Researcher: The surface our minibinder covers on this Clostridium corrinoid adenosyltransferase is mostly helical, with aromatic and aliphatic side chains among polar ones.
The target sequence: MWKVYTKTGDSGLTSTAKNTRIPKDSILIELQGGIDEINASIGYLRSLIYPKNNFHSIDKELKEIQHTIFLLGSEVSFNLEKTFVNSEHISFLENRIDFMTNISPELNSFIYCSGTTESTYSHVIRTIIRRVERCFVTVLRELNQNTYPHSYMYVNRLSDYFFALGRYINSIDGFLEEPLTI
The starting binder: SPDVAEILQFFPNPVNLSKAFANYYKKKEEKGEITPRERELLEYFLGLLKEYEETGKMVSKEEITRKLQ

Predicted complex (target, then binder):
């Protein structure tokens, strides 16, 4: 039986924290669960994209993002005392956001989250990331972190990436996104 | 360029392709980064889109690809 809850090389997740007062169901464990949820949700999006020949490079891009999310999860496993996510990971997202935004129709208002299955699920992933970001802020506060690490900046930027991706996917199919009216 | 190649890869419908290129080059113009050749291409795509709106006719993706060469 492969242990999904094992205390393997990640055993420092619960025992190496400098502050041993953190409860068993600590905010760190919630953050790790959220990071795992982001990875799984991206995996589902990839399964929707994989059959589409013209989306092959987006599938590979999402796989690289999942690898960075693994690095991010490793930082949380070390109570943010080790760094693996760097500015190059963030710049990659920024460059892709800028390109996809430049291709997509200009936005002058809020829009309904609608369109293709892949586009709408990109927005679901975005909302999951935003919840995980709030959890990350709480963790940083509990650890008395005065500055935002690159791993946090990456999570913040990653929600913008999935917004841009959802819009980009819709533009590929010519789906006209509907503005929100009061 | 890698951007042009990606747009060609992902946009099989020539109307959507023309919209994507028009948006792409318009953004370059707004940033002051557009070359004379790229401005020519912007005008080409705007012209295609205007004709499409007026007549429903659009050139093939193959013709667009040749124009980009």
């Amino acid at each position: 039986m492969w242990k999904v809850y094992t205390k393997t090389g990640d055993s420092g997740l619960t025992s190496t924290a400098k502050n041993t007062r953190i409860p068993k169901d600590s905010i760190l464990i919630e953050l790790q669960g959220g990071i795992d949820e982001i990875n799984a949700s991206i995996g589902y999006l990839r399964s929707l994209i994989y059959p589409k020949n013209n989306f092959h490079s987006i599938d590979k891009e999402l796989k690289e993002i999942q690898h960075t999310i693994f690095l991010l999860g490793s930082e949380v496993s070390f109570n943010l005392e080790k760094t693996f996510v760097n500015s190059e990971h963030i710049s990659f997202l920024e460059n892709r956001i800028d390109f996809m935004t430049n291709i997509s129709p200009e936005l002058n208002s809020f829009i309904y989250c609608s369109g293709t299955t892949e586009s709408t699920y990109s927005h679901v992933i975005r909302t999951i990331i935003r919840r995980v970001e709030r959890c990350f802020v709480t963790v940083l506060r509990e650890l008395n972190q005065n500055t935002y690490p690159h791993s946090y900046m990456y999570v913040n930027r990653l929600s913008d990436y999935f917004f841009a991706l959802g819009r980009y996917i819709n533009s590929i199919d010519g789906f006209l996104e509907e503005p929100l009216t009061i | 360029s890698p951007d042009v190649a990606e747009i060609l890869q992902f946009f099989p419908n020539p109307v959507n392709l023309s919209k994507a290129f028009a948006n792409y080059y318009k953004k370059k113009e707004e940033k002051g980064e557009i070359t004379p050749r790229e401005r020519e291409l912007l005008e080409y795509f705007l012209g295609l889109l205007k004709e499409y709106e007026e007549t429903g006719k659009m050139v093939s993706k193959e013709e667009i690809t040749r124009k980009l060469q």
How do they meet?

Modeller: Every structure and binding outcome here is a computed prediction, with no measurement behind it. The binder's first helix lies against target F99, I103 and the stretch from N54 to I58. Binder F11, in the following loop, contacts target I103, Y168, S171 and I172, and the second helix reaches target N102, I103 and I172. Each mutant is built on and compared with the reference, the best design so far, initially the starting binder.

Researcher: Is the binder with N16I+Y24F predicted to be weaker or stronger?

Modeller: Weaker. In the reference's second helix, N16 hydrogen-bonds to the backbone of target I172, and Y24 rests against target I103. Isoleucine has no side-chain group for that bond, and phenylalanine keeps the ring but drops the hydroxyl. The mutant has no reliable placement on the target, so either could be responsible.

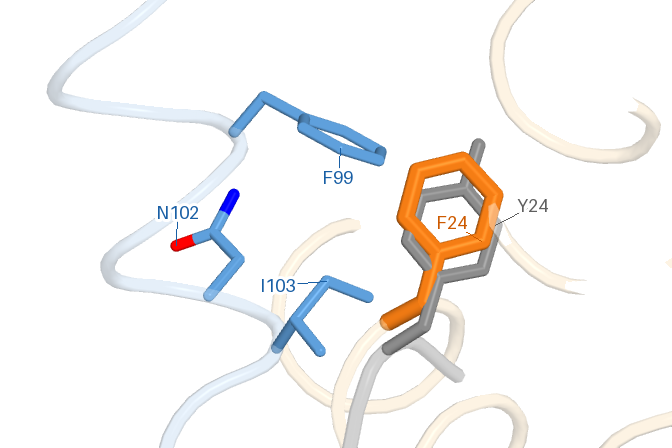
Y24F beside target F99, N102 and I103, with the old side chain gray, the new one orange and target residues blue, as in every close-up. The close-ups each come from a single predicted structure, whose polar contacts are dashed; the text counts only contacts that most of the models share.

Researcher: Would F11L+K31Q bind better or worse than the reference?

Modeller: Worse, by prediction. Binder F11 lies against target I103, Y168, S171 and I172, whereas binder K31 only grazes target N102. The mutant's position is uncertain, but I suspect the smaller leucine covers that largely nonpolar patch less well.

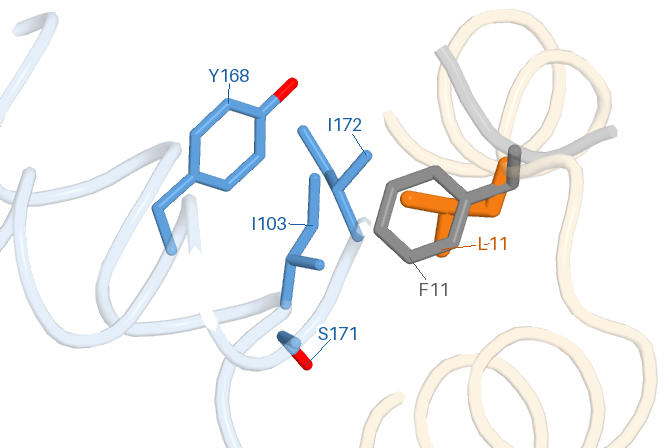
F11L with target I103, Y168, S171 and I172.

Researcher: Your verdict on Q9T+N23I+K27H: tighter, looser or the same?

Modeller: Looser, as modelled. Binder Q9 hydrogen-bonds to target S57, binder N23 bonds to the backbone of target I103, and binder K27 leans on target N102. Threonine and histidine shorten the reach, and isoleucine cannot make the asparagine's bond. No dependable arrangement emerges to tell these effects apart.

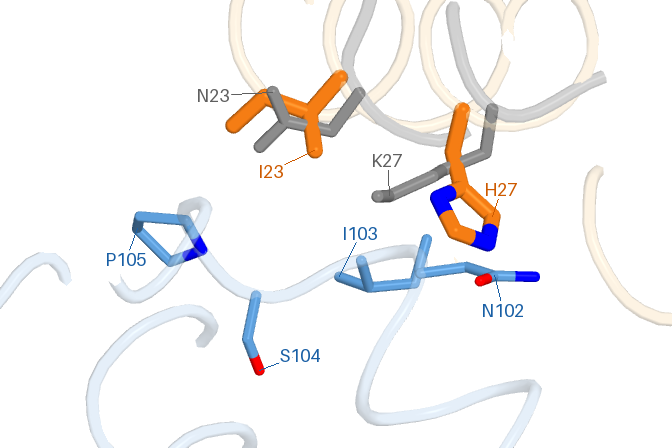
N23I and K27H near target N102, I103, S104 and P105.

Researcher: True or false: E6A+K31E is expected to outperform the reference.

Modeller: False, it is expected to underperform. E6, in the binder's first helix, forms a salt bridge with target R96, touches target F99 and hydrogen-bonds to target Y168. Alanine can make neither polar interaction, a plausible cause, though the charge at binder position 31 also reverses and the mutant's docking is unresolved.

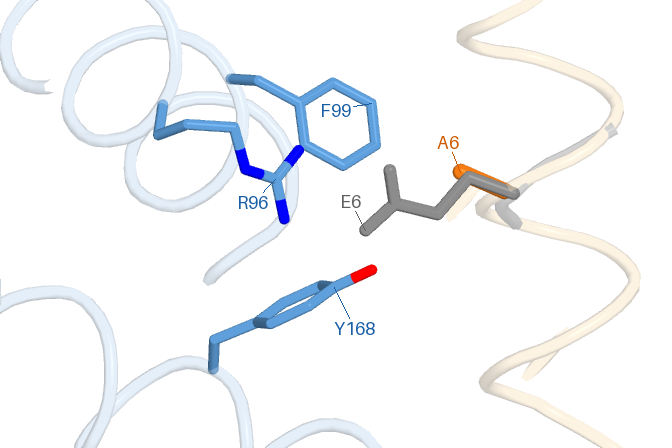
E6A, overlaid on the reference's pose, with target R96, F99 and Y168.

Researcher: Would swapping the reference for Q9E+K57R improve our hit?

Modeller: Yes, a predicted improvement, and it becomes the reference. Binder E9 keeps the hydrogen bond to target S57, as a carboxylate readily accepts one from a serine hydroxyl, and binder F10 now touches that serine too. Binder position 57, in a loop, has no lasting target contact with either side chain. These small differences don't reveal which mutation helps.

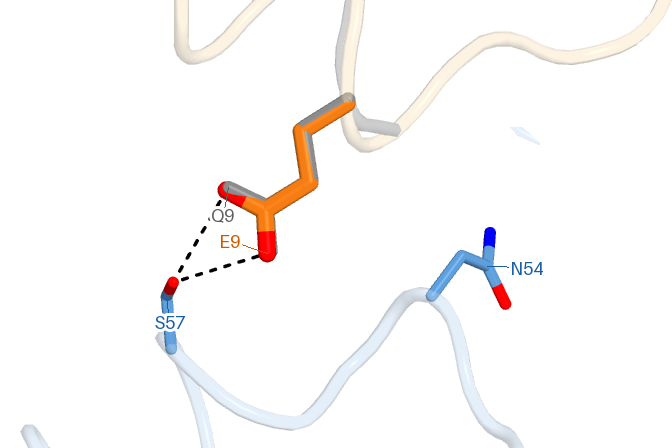
Q9E beside target N54 and S57.

Researcher: With F10L+F11S+Y24R, is binding weaker or stronger?

Modeller: Much weaker, in the prediction. Binder F10 lies against target N54, F55, S57, I58 and I172, binder F11 covers the neighbouring patch, and binder Y24 now touches target F99 as well as I103. Three rings go at once, two replaced by polar or charged groups. That probably sacrifices nonpolar packing, though no trustworthy complex is available to show it.

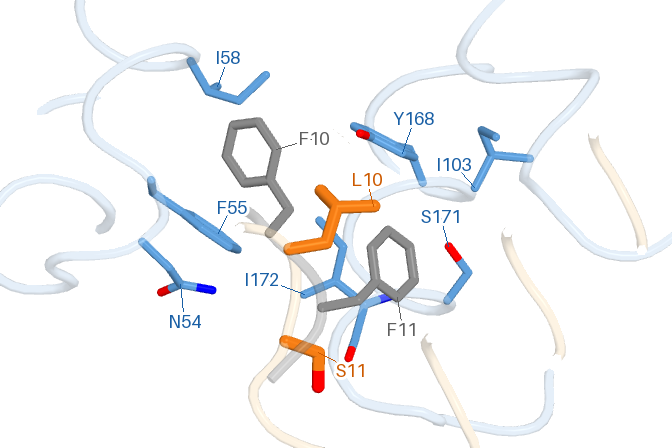
F10L and F11S, overlaid on the reference's pose, with target N54, F55, I58, I103, Y168, S171 and I172.

Researcher: Does E9P+N16Q+N23D bind better or worse than the reference?

Modeller: Far worse, as computed, with no settled binding position. Proline cannot reproduce binder E9's bond to target S57 and may distort the first helix. Aspartate, unlike binder N23, has no side-chain donor to offer a backbone carbonyl at target I103. Binder N16 only skims target S171 through G174 in this reference, so glutamine's effect is harder to judge.

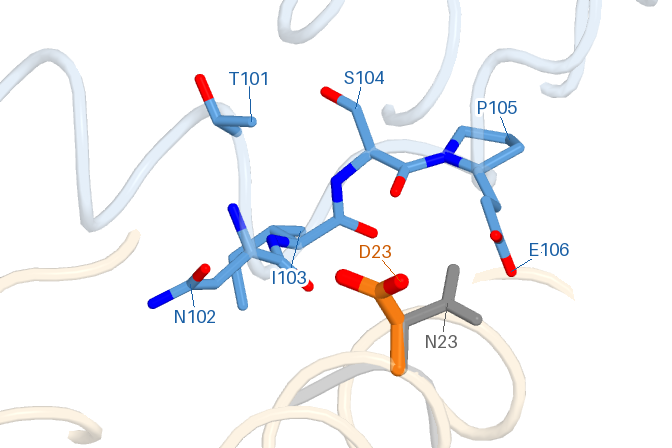
N23D, overlaid on the reference's pose, beside target T101 through E106.

Researcher: Tighter, looser or the same for E6Y+I7Q+A20D?

Modeller: Predicted to be much looser. Tyrosine cannot form binder E6's salt bridge with target R96. Glutamine replaces binder I7, which nestles against target F99 and I103, and aspartate puts a charge where binder A20 brushes I103. Polar groups likely suit that greasy surface poorly, but the mutant's placement is too uncertain to confirm this.

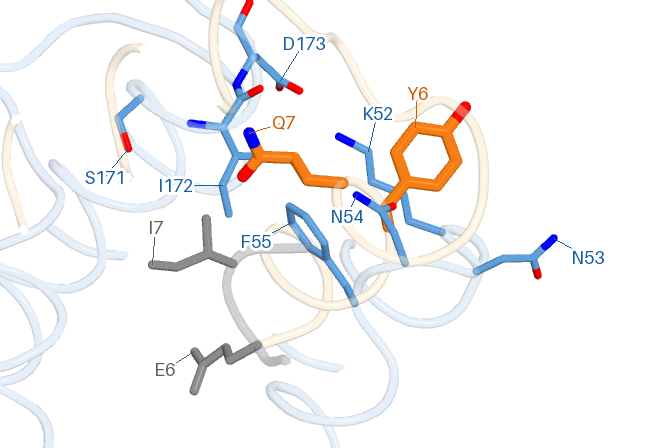
E6Y and I7Q, overlaid on the reference's pose, with target K52 through F55 and S171 through D173.

Researcher: True or false: F10Y+F11W would outperform the reference.

Modeller: False, it is predicted to fall far short. Both binder positions stay aromatic but grow, one beside target I58 and I172, the other beside target I103 and Y168. The model cannot place this mutant convincingly. Crowding is a possible reason, at either position or both.

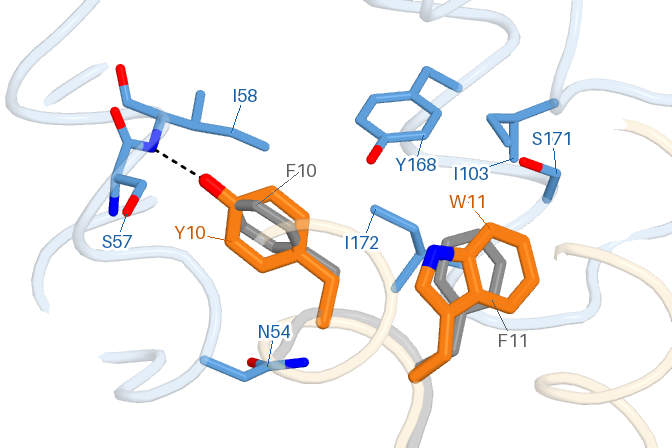
F10Y and F11W with target N54, S57, I58, I103, Y168, S171 and I172.

Researcher: Would moving to F10D+K26R improve our hit?

Modeller: Yes, a large predicted improvement, making this the new reference. Binder D10 keeps the backbone hydrogen bond to target N54 but gives up the phenylalanine's packing. It now touches and hydrogen-bonds to target Y168, which binder E6 releases. Binder E9 adds a bond to the backbone of target S57, and binder P12 settles against target N54, although binder E6 ends up near the like-charged target E61.

Binder position 26 makes no persistent contact before or after, so I infer that a short carboxylate paired with the tyrosine hydroxyl drives the gain. Still, the two mutations are never tested apart.

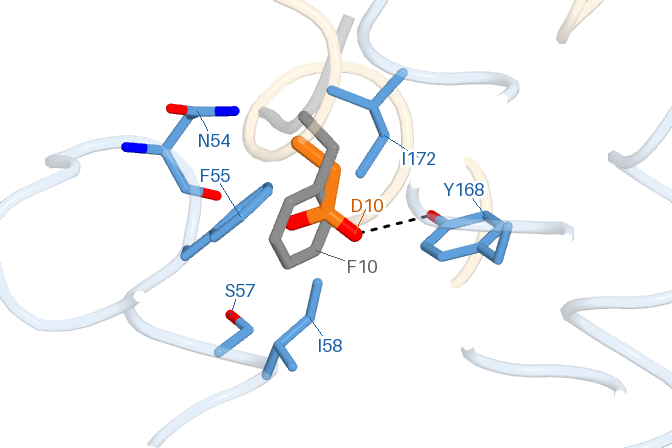
F10D with target N54, F55, S57, I58, Y168 and I172.

Researcher: Weaker or stronger with F11M+A20V?

Modeller: Much weaker, the model says, and it finds no clear way to seat the mutant. Flexible methionine replaces the flat ring of binder F11 against target I103, Y168, S171 and I172, while valine adds bulk where binder A20 just reaches I103. A poorer fit at either spot could explain it.

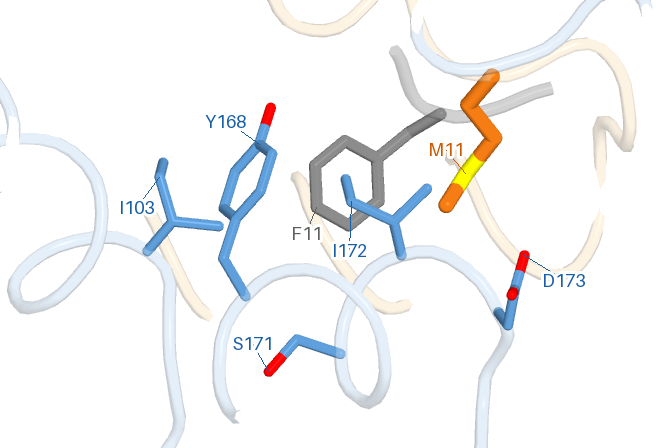
F11M with target I103, Y168, S171, I172 and D173.

Researcher: Would N16L+K27Q bind better or worse than the reference?

Modeller: Far worse, by prediction. Binder N16 bonds to the backbone of target I172 in this reference, whereas leucine merely rests on target G174. Binder Q27 touches target N102 just as the lysine does. The missing hydrogen bond may matter, but so may the missing positive charge.

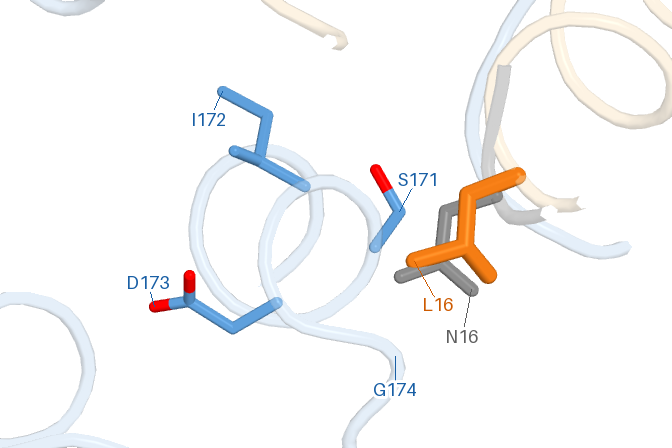
N16L beside target S171, I172, D173 and G174.

Researcher: What is the verdict on S18A+K31R+E51Y: tighter, looser or the same?

Modeller: Tighter, as modelled, so all three carry forward into the reference. Binder positions 18, in the second helix, and 51, in the third, have no regular target contact, and binder R31 grazes target N102 as the lysine does. The contacts don't explain the gain. Alanine favors helices and might steady the binder, but that is conjecture.

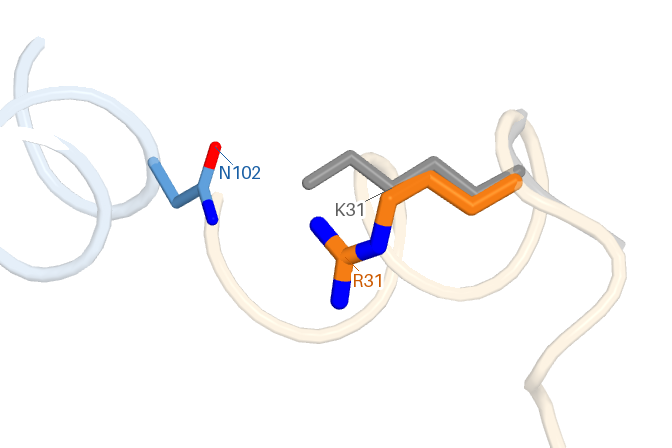
K31R near target N102.

Researcher: True or false: N16H+K27L would outperform the reference.

Modeller: False, it is expected to underperform badly. Binder H16 keeps the bond to target I172's backbone, adds one to G174's, and lies against target D173 and G174. Binder L27 still touches target N102, and binder R31 gains a hydrogen bond to it, while binder E9 loses its bond to target S57's backbone. The contacts hardly explain so large a drop. Keeping the bond at position 16 is not enough here, and the lysine at 27 is again missing.

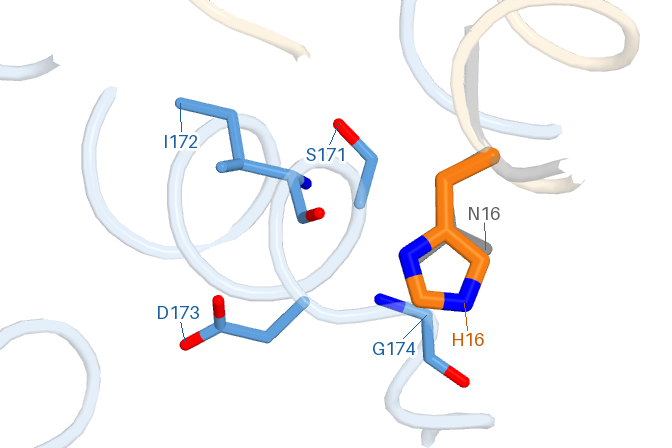
N16H beside target S171, I172, D173 and G174.

Researcher: Would trading the reference for E6K+E9R+K27Y improve our hit?

Modeller: No, a large predicted setback. Binder K6 still touches target F99, but the salt bridge with target R96 gives way to two positive charges side by side. Binder R9 keeps a hydrogen bond to target S57 but loses the one to its backbone, and binder Y27 stays against target N102. Repulsion is the most evident suspect, though the other mutations may contribute.

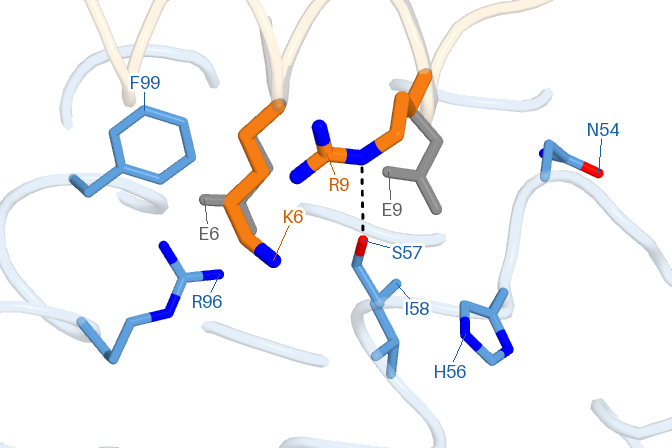
E6K and E9R with target N54, H56, S57, I58, R96 and F99.

Researcher: Is the binder with E6W+I7D weaker or stronger?

Modeller: Predicted to be much weaker. Tryptophan cannot pair with target R96 as binder E6 does, and aspartate brings a charge to where binder I7 meets target F99 and I103. Both look like chemical mismatches, an inference since the mutant's bound arrangement is undetermined.

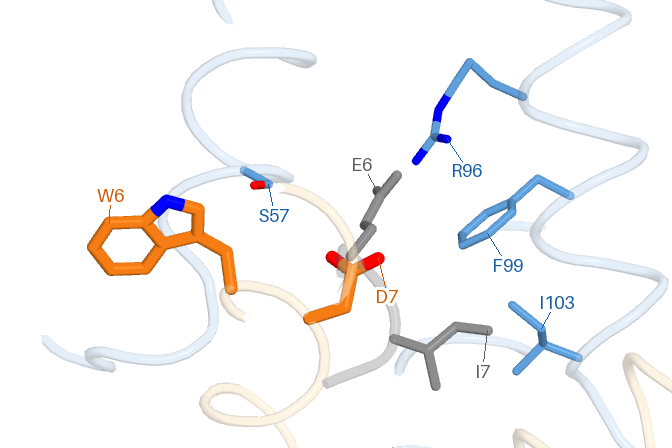
E6W and I7D, overlaid on the reference's pose, with target S57, R96, F99 and I103.

Researcher: Which design comes out best overall?

Modeller: The one carrying Q9E+F10D+S18A+K26R+K31R+E51Y+K57R. Its interface is modelled with confidence, and it is predicted to bind far better than the starting binder.
Its sequence: SPDVAEILEDFPNPVNLAKAFANYYRKKEERGEITPRERELLEYFLGLLKYYEETGRMVSKEEITRKLQ

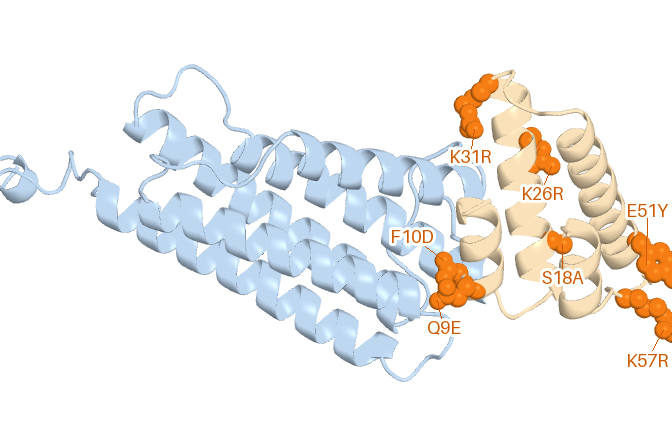
The final complex, with the target pale blue, the binder pale orange and side chains that differ from the start as orange spheres.

Researcher: So what does this target want from a binder?

Modeller: The predictions favor nonpolar packing bordered by well-placed polar groups. Binder I7, F11 and Y24 cover target I103, with I7 also reaching F99, and F11 reaching Y168, S171 and I172. On the first helix, they favor acidic side chains: binder E6 for target R96, E9 for S57 and D10 for Y168. On the second, they favor binder N16 and N23 for the backbone of target I172 and I103, and binder K27 beside target N102.

They disfavor removing or reversing the charge at binder position 6, putting polar groups at 7, and replacing F11 with smaller, larger or more flexible side chains. Mutants that change binder N16, N23 or K27 also lose out, even when contacts survive. Because the mutations always come in groups, each single-position preference remains an inference.